# Tuning a minibinder against a Roadblock/LAMTOR2 domain

The target is a Roadblock/LAMTOR2 domain-containing protein from a hydrothermal vent metagenome, and the sequence used here may be just one domain of it. The site is mostly a helical stretch near its C-terminus, and the binder is a 64-residue, three-helix miniprotein. All the complexes here are computer models, and the binding outcomes are predictions drawn from them, not measurements.

Target sequence: MDFEDILEELVSGAPDAQAATLMGMDGIPLACFSAGGVDGDIESIGVEYGKILGEIVKASEVLRLGGLVEVTLDLEDVVVLMRPVTPEYFLALLLKDTAMTGKARFVMRGSVIKAHRQITE

Starting binder: NPGPNDPDPEEFEKLLRLILKDAAKRPSAERQIREIRGEVYESFEDPKQRKAGLELFMEILKEL

The two are predicted to dock like this:
Amino acid sequence: MDFEDILEELVSGAPDAQAATLMGMDGIPLACFSAGGVDGDIESIGVEYGKILGEIVKASEVLRLGGLVEVTLDLEDVVVLMRPVTPEYFLALLLKDTAMTGKARFVMRGSVIKAHRQITE
Amino acid sequence: NPGPNDPDPEEFEKLLRLILKDAAKRPSAERQIREIRGEVYESFEDPKQRKAGLELFMEILKEL
């Protein structure tokens, strides 16, 4: 299963999901998948919030609070779920017209595991 | 019959087994497993399917 297949499975399985990306903290995408009709490009969203995620990871290391597991951005128009996959890569999921649901988080856990395996083999 | 967004039961079980096996290996296993239970609960709107999902969660957890 390649990266785009993992993202398509994620977007199809998560309610109200519009798009997903697997991207480096440096802003270089490994893959993107969009169902269409998304306000804003998922790649651009990932680049901007990936920079912030990288800083959160650094802060968590400095504070010795354990590895970062998840960040949720609850914005007026969308919700963005982000999970680190490796120290260098993260998964982001864009949800629209939703209160964040446990189903999306559940499916995303599976996608993180699959992506991690694909990156590290 | 499942709702419009309900997962296929076989695919749901496969995914749940993957997730729980991974979570059990983590340093924060107890916390992650508790969070996963909540996500399973929230994955279904229909009470019968919710009960079945939680029963499956408990069955898999006993195997670990």

The target's helix presents Gly102, Lys103, Arg105, Phe106, Arg109, Gly110, Ile113 and Lys114, with Met100 in the loop just before it. In the starting model, binder helix 1 (Phe12, Leu15, Leu16, Ile19) and helix 2 (Ile36, Glu39, Val40) surround target Phe106. Binder Gln32, Glu35 and Glu39 make polar contacts with target Arg109.

Each variant is built on the best design so far, called the parent, and compared with it. Mutations are always in the binder.

## 1. E35Q and G53A

The first variant combines E35Q and G53A, and the resulting design is predicted to bind the target more tightly than the parent. Binder Glu35, on helix 2, forms a salt bridge with target Arg109, and Gln35 replaces it with a neutral hydrogen bond. Binder Glu42 also gains contact with target Met100.

Position 53, on helix 3, has no steady target contact before or after. Alanine generally suits a helix better than glycine, so it may help the fold, but the two contributions can't be separated. Both mutations are carried forward.

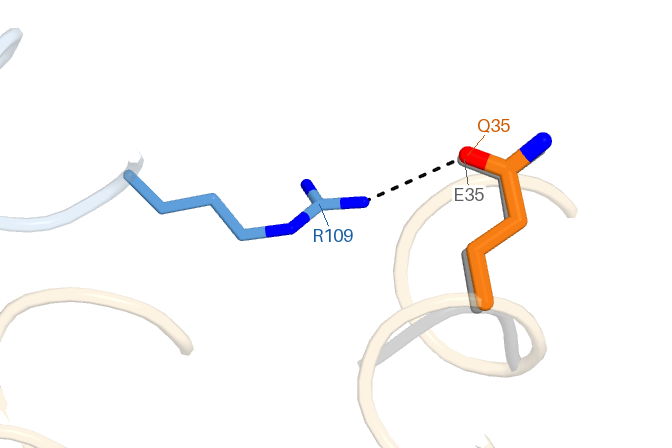
E35Q beside target Arg109, with the old side chain in gray, the new one in orange and target residues in blue. Here and below, any dashes link polar atoms that lie close in one sampled model; only those that persist from model to model count as bonds in the text.

## 2. I19M

The I19M variant, modelled in complex with the target, appears to be a much weaker binder. Binder Ile19, on helix 1, sits against target Phe106, Arg109 and Gly110. Methionine keeps those partners and reaches Ile113 too, but helix 2 loses packing: Ile36 against target Phe106, Glu39 against Arg109, and Glu42 against Met100. The longer, more flexible side chain may disturb a fit that compact isoleucine allows. Ile19 stays.

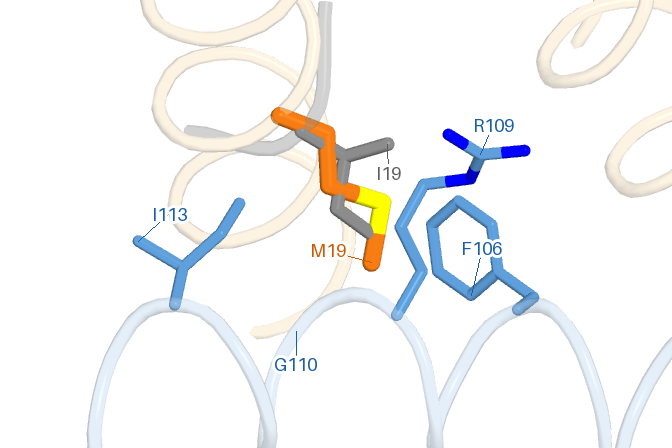
I19M with target Phe106, Arg109, Gly110 and Ile113.

## 3. I36R and E42F

The predicted effect of I36R with E42F, judged against the parent, is a large reduction in binding. The variant has no reliable docked arrangement, so only the old contacts are informative. Binder Ile36 lies against target Phe106 and Arg109, while Glu42 touches Met100 and Gly102 and hydrogen bonds to the Gly102 backbone.

Arginine would put a positive charge beside target Arg109, and phenylalanine's side chain cannot make that hydrogen bond. Either could be responsible, and neither is kept.

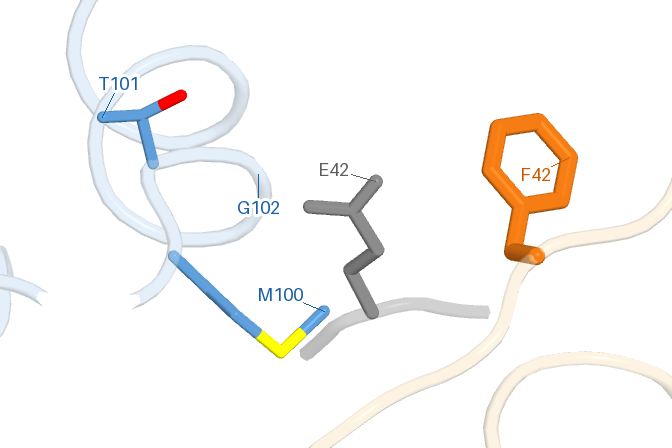
E42F near target Met100, Thr101 and Gly102, with the variant laid onto the parent's pose.

## 4. L15W

Next up is L15W, which is predicted to give a looser binder than the parent. Binder Leu15, on helix 1, contacts target Phe106. Tryptophan keeps that contact and spreads onto the target's Glu9, Val107, Gly110 and Lys114. The big ring may be an awkward fit, though the contacts alone don't explain the loss. Touching more of the target is no guarantee of a better design, and leucine remains.

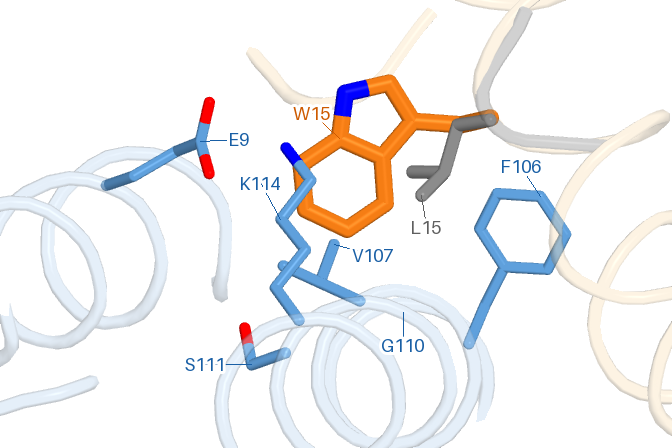
L15W among target Glu9, Phe106, Val107, Gly110, Ser111 and Lys114.

## 5. I36V and S43D

With I36V and S43D, the modelled complex points to much weaker binding. Both positions are on helix 2. Valine still touches target Phe106 and Arg109, as Ile36 does. Aspartate retains Ser43's packing against target Lys103 and adds a hydrogen bond to its backbone.

Nothing in those contacts accounts for such a drop. Valine may fill the space less well, or aspartate may be costly to shield from water, but the pair can't tell us which. The parent is unchanged.

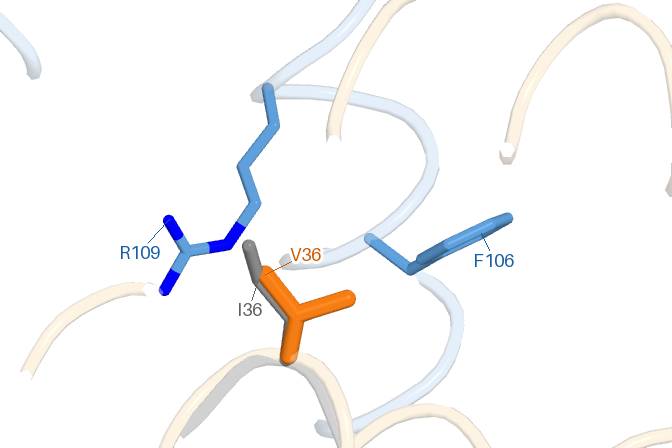
I36V with target Phe106 and Arg109.

## 6. L16F and E39D

The effect of L16F plus E39D is a large fall in predicted binding. At position 16 on helix 1, phenylalanine contacts target Phe106 just as leucine does. Binder Glu39, on helix 2, lies along target Gly102, Arg105, Phe106 and Arg109, and forms a salt bridge with Arg109.

The shorter aspartate keeps the salt bridge but no longer packs against Phe106 or Arg109. Binder Gln32 and Gln35 lose their hydrogen bonds to that arginine, and Glu42 leaves target Met100. New contacts, from binder Ser43 to the target's Lys103 backbone and from binder Glu45 to Met100, don't compensate. Reach may matter as well as charge, although L16F could share the blame. Both are dropped.

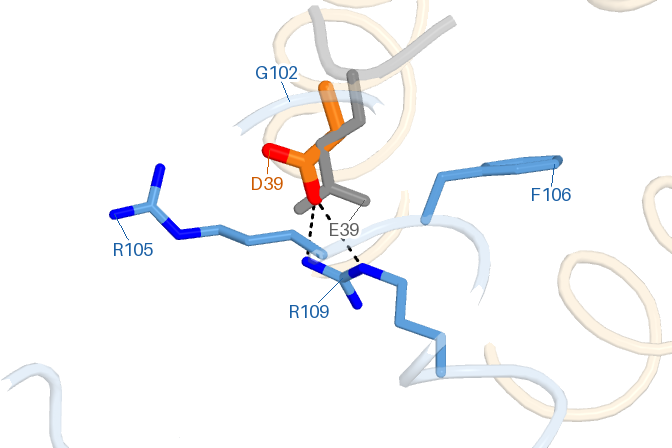
E39D with target Gly102, Arg105, Phe106 and Arg109.

## 7. E39Y

Here E39Y is evaluated alone, and the result is a far looser binder in the prediction. Tyrosine rests on target Arg105 and Phe106 but gives up glutamate's contacts with Gly102 and Arg109, including the salt bridge. Binder Ile36 also slips off target Phe106, and Glu42 off Met100, while binder Pro7 and Leu15 pick up target Lys103 and Val107, respectively.

This single mutation ties the loss to position 39. The likely reading is that a bulky neutral ring can't replace a slender acid beside two target arginines. Glu39 stays.

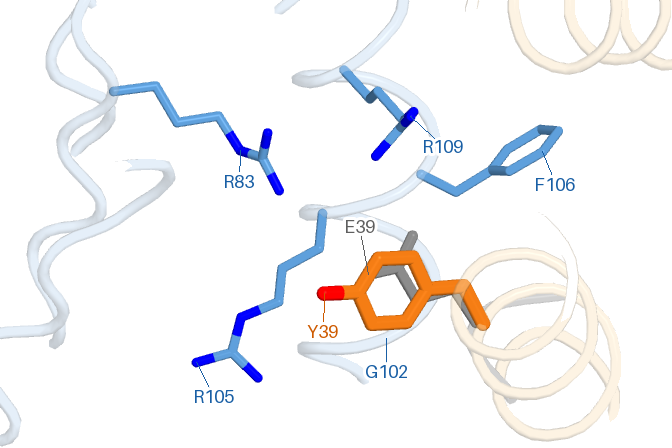
E39Y with target Arg83, Gly102, Arg105, Phe106 and Arg109.

## 8. L18F and E39K

The variant carrying L18F and E39K comes out of modelling as a much weaker binder, with no trustworthy placement on the target. In the parent, Leu18 on helix 1 lies against target Ile113 and Lys114, and Glu39 pairs with target Arg109. Lysine would turn that attraction into repulsion, a plausible cause, though the larger ring at 18 isn't tested separately. Neither mutation is kept.

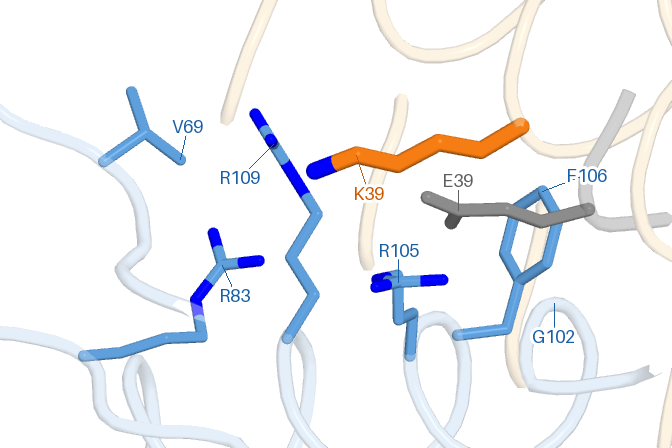
E39K with target Val69, Arg83, Gly102, Arg105, Phe106 and Arg109.

## 9. E39Y and S43W

Judged against the parent, E39Y with S43W sharply reduces predicted binding. Tyr39 now covers the same target residues as glutamate, but without the salt bridge. Trp43 extends beyond serine's partner, target Lys103, to Phe106 and Val107, and its backbone hydrogen bonds to Lys103. Binder Leu15 and Leu18 gain target Val107 and Gly110, respectively.

Meanwhile, binder Ile36 and Val40 lose target Phe106, and Glu42 loses its hydrogen bond to the Gly102 backbone. The new rings seem to displace existing packing. E39Y already fares badly alone, and tryptophan doesn't rescue it, so the parent stands.

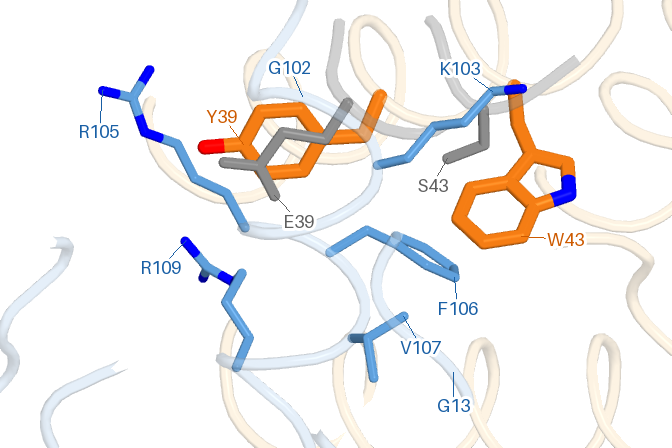
E39Y and S43W with target residues including Gly102, Lys103, Arg105, Phe106, Val107 and Arg109.

## 10. L16S and E42L

Pairing L16S with E42L gives a design expected to bind far more loosely than the parent. The modelling can't settle on a convincing complex. Serine removes much of the greasy side chain that binder Leu16 offers target Phe106, and leucine at 42 lacks glutamate's ability to bond with the target's Gly102 backbone. Both replacements of Glu42 so far come with a second mutation, so its own importance is uncertain. This pair is discarded.

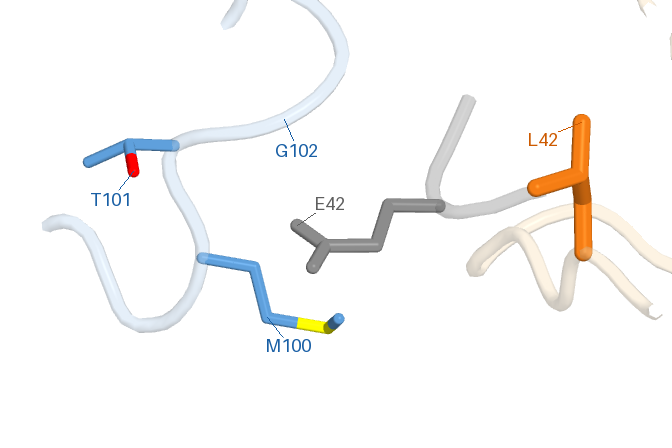
E42L near target Met100, Thr101 and Gly102, with the variant superimposed on the parent's pose.

## 11. F12E and S43L

Modelled with the target, the F12E and S43L variant looks like a weaker binder. Binder Phe12, on helix 1, rests against target Phe106, whereas glutamate finds no lasting partner. Leu43 keeps serine's contact with target Lys103 and adds Phe106, but binder Ile36 loses Phe106 and Leu18 loses target Lys114. Stripping a ring from the hydrophobic cluster could explain the result, though S43L may contribute. Neither is carried forward.

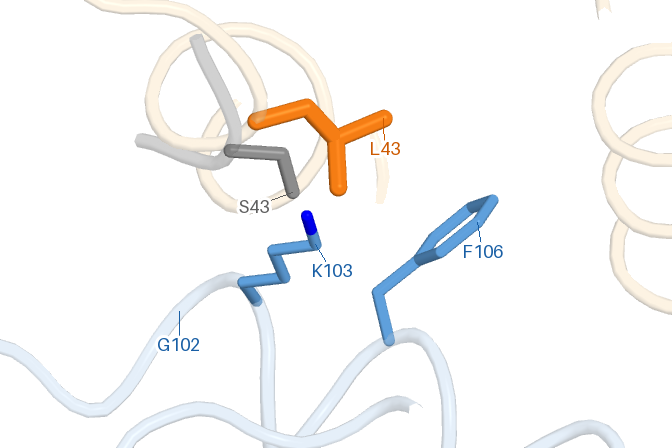
S43L with target Gly102, Lys103 and Phe106.

## 12. G3A

The predicted effect of G3A on binding is an improvement over the parent. Position 3 is in the binder's N-terminal loop, and neither glycine nor alanine makes steady contact with the target. Nearby, though, binder Pro7 now packs against target Lys103. Alanine allows fewer backbone conformations, so it may settle the loop in a useful position. This variant becomes the parent.

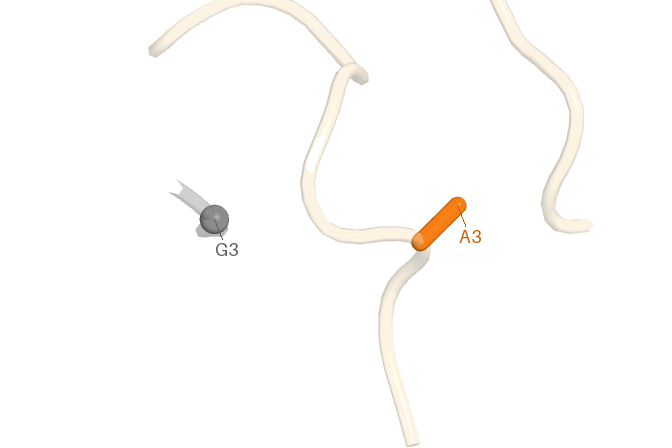
G3A, with the parent laid onto the new pose and no target residue close enough to draw.

## 13. N5E

Now N5E is evaluated, and the computed result is a looser binder than the parent. Binder Asn5, in the same loop, hydrogen bonds to target Lys103 through its backbone, and Glu5 does the same. An acid near a lysine might look attractive, but no salt bridge appears. The contacts leave the loss unexplained, and Asn5 stays.

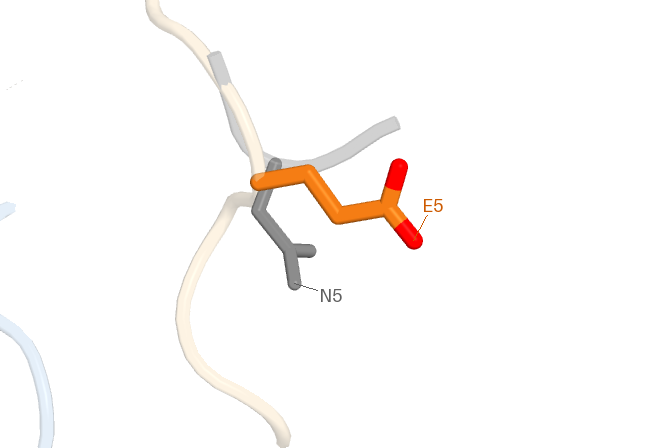
N5E, with no target residue near enough to be shown.

## 14. E30K and Q49R

The E30K and Q49R variant, modelled in complex, appears to be a stronger binder. Position 30 is on helix 2 and position 49 on helix 3, and neither engages the target steadily before or after. Both mutations make the binder more positive, which might alter its internal charge balance, but the interface contacts offer no explanation. They are carried forward together, with no way to credit either alone.

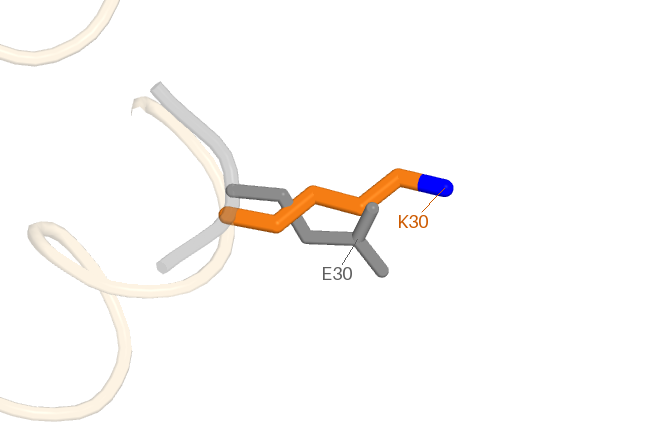
E30K, with no target residue within drawing range.

## 15. P7Q and I19S

Against the parent, P7Q with I19S greatly reduces predicted binding. Gln7 loses proline's contact with target Lys103, and the backbone hydrogen bond from binder Asn5 to that lysine goes too. Ser19 only grazes target Phe106, Arg109, Gly110 and Ile113, where isoleucine sits firmly against all but Ile113. A looser loop and an underfilled hydrophobic spot could both contribute. Pro7 and Ile19 are retained.

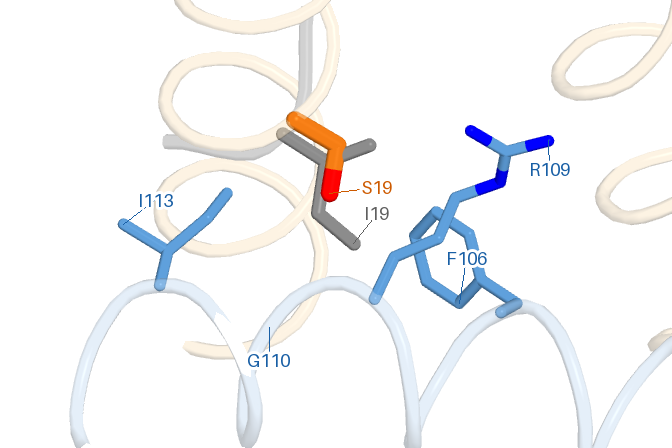
I19S with target Phe106, Arg109, Gly110 and Ile113.

## 16. L15E

With L15E, the resulting design is predicted to bind about as tightly as the parent. Glutamate gives up leucine's contact with target Phe106 and forms a salt bridge with target Lys114. It also comes close to the like-charged target Glu9, and binder Leu18 loses its packing on Lys114. The gains and costs appear to cancel. Taken with L15W, this suggests that position 15 accepts charge more readily than bulk. The parent keeps leucine.

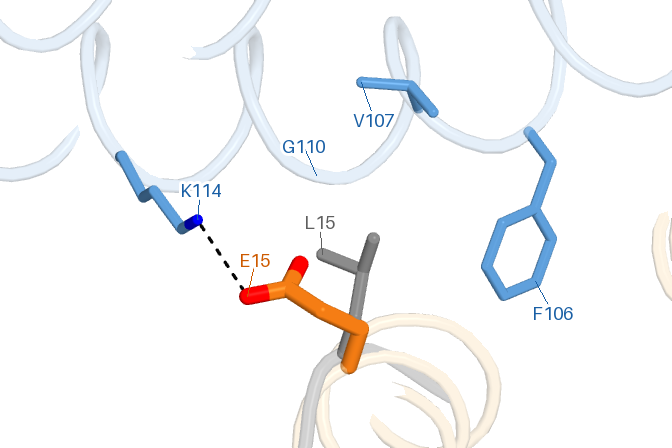
L15E with target Phe106, Val107, Gly110 and Lys114.

## The resulting design

The best design is variant 14, which carries G3A, E30K, E35Q, Q49R and G53A. It is predicted to bind far better than the starting binder, and its interface is modelled with confidence. Of the mutated residues, only Gln35 is in steady contact with the target.

Final binder: NPAPNDPDPEEFEKLLRLILKDAAKRPSAKRQIRQIRGEVYESFEDPKRRKAALELFMEILKEL

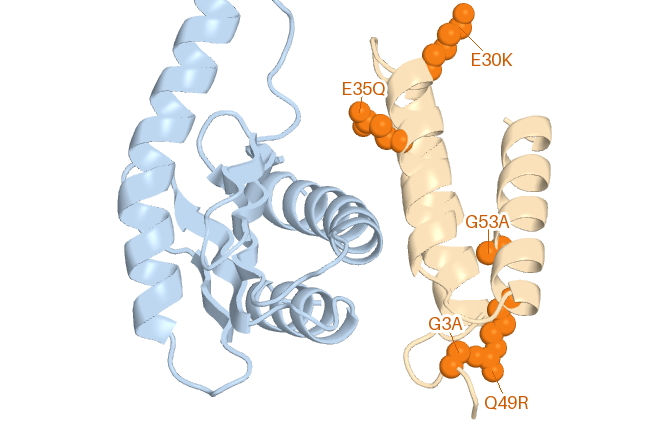
The whole final complex, with the target in pale blue, the binder in pale orange and side chains that differ from the start as orange spheres.

## What this target wants from a binder

The predictions favor a closely fitted hydrophobic cradle for target Phe106, built from binder Phe12, Leu15, Leu16, Ile19, Ile36 and Val40, with Leu18 reaching target Ile113 and Lys114. Position 19 does best with isoleucine among the residues tried, while 15 also tolerates glutamate. The evidence for 12, 16, 18 and 36 comes only from paired mutations, and 40 is never varied.

Around target Arg109, the models favor glutamate at binder position 39, supported by hydrogen-bonding glutamines at 32 and 35. Toward the start of the target helix, they favor keeping Glu42 for the Gly102 backbone and a small serine at 43, though these too are only changed in pairs. Asn5 and Pro7 hold the binder's loop against target Lys103, apparently helped by Ala3.

The changes to avoid, on these predictions, are bulky substitutions that add contacts at the expense of fit, small or polar replacements at the heart of the cradle, loss of Glu39, and positive charges facing target Arg109. The predicted gains come from leaving that core intact and adjusting its rim, the N-terminal loop and positions away from the interface.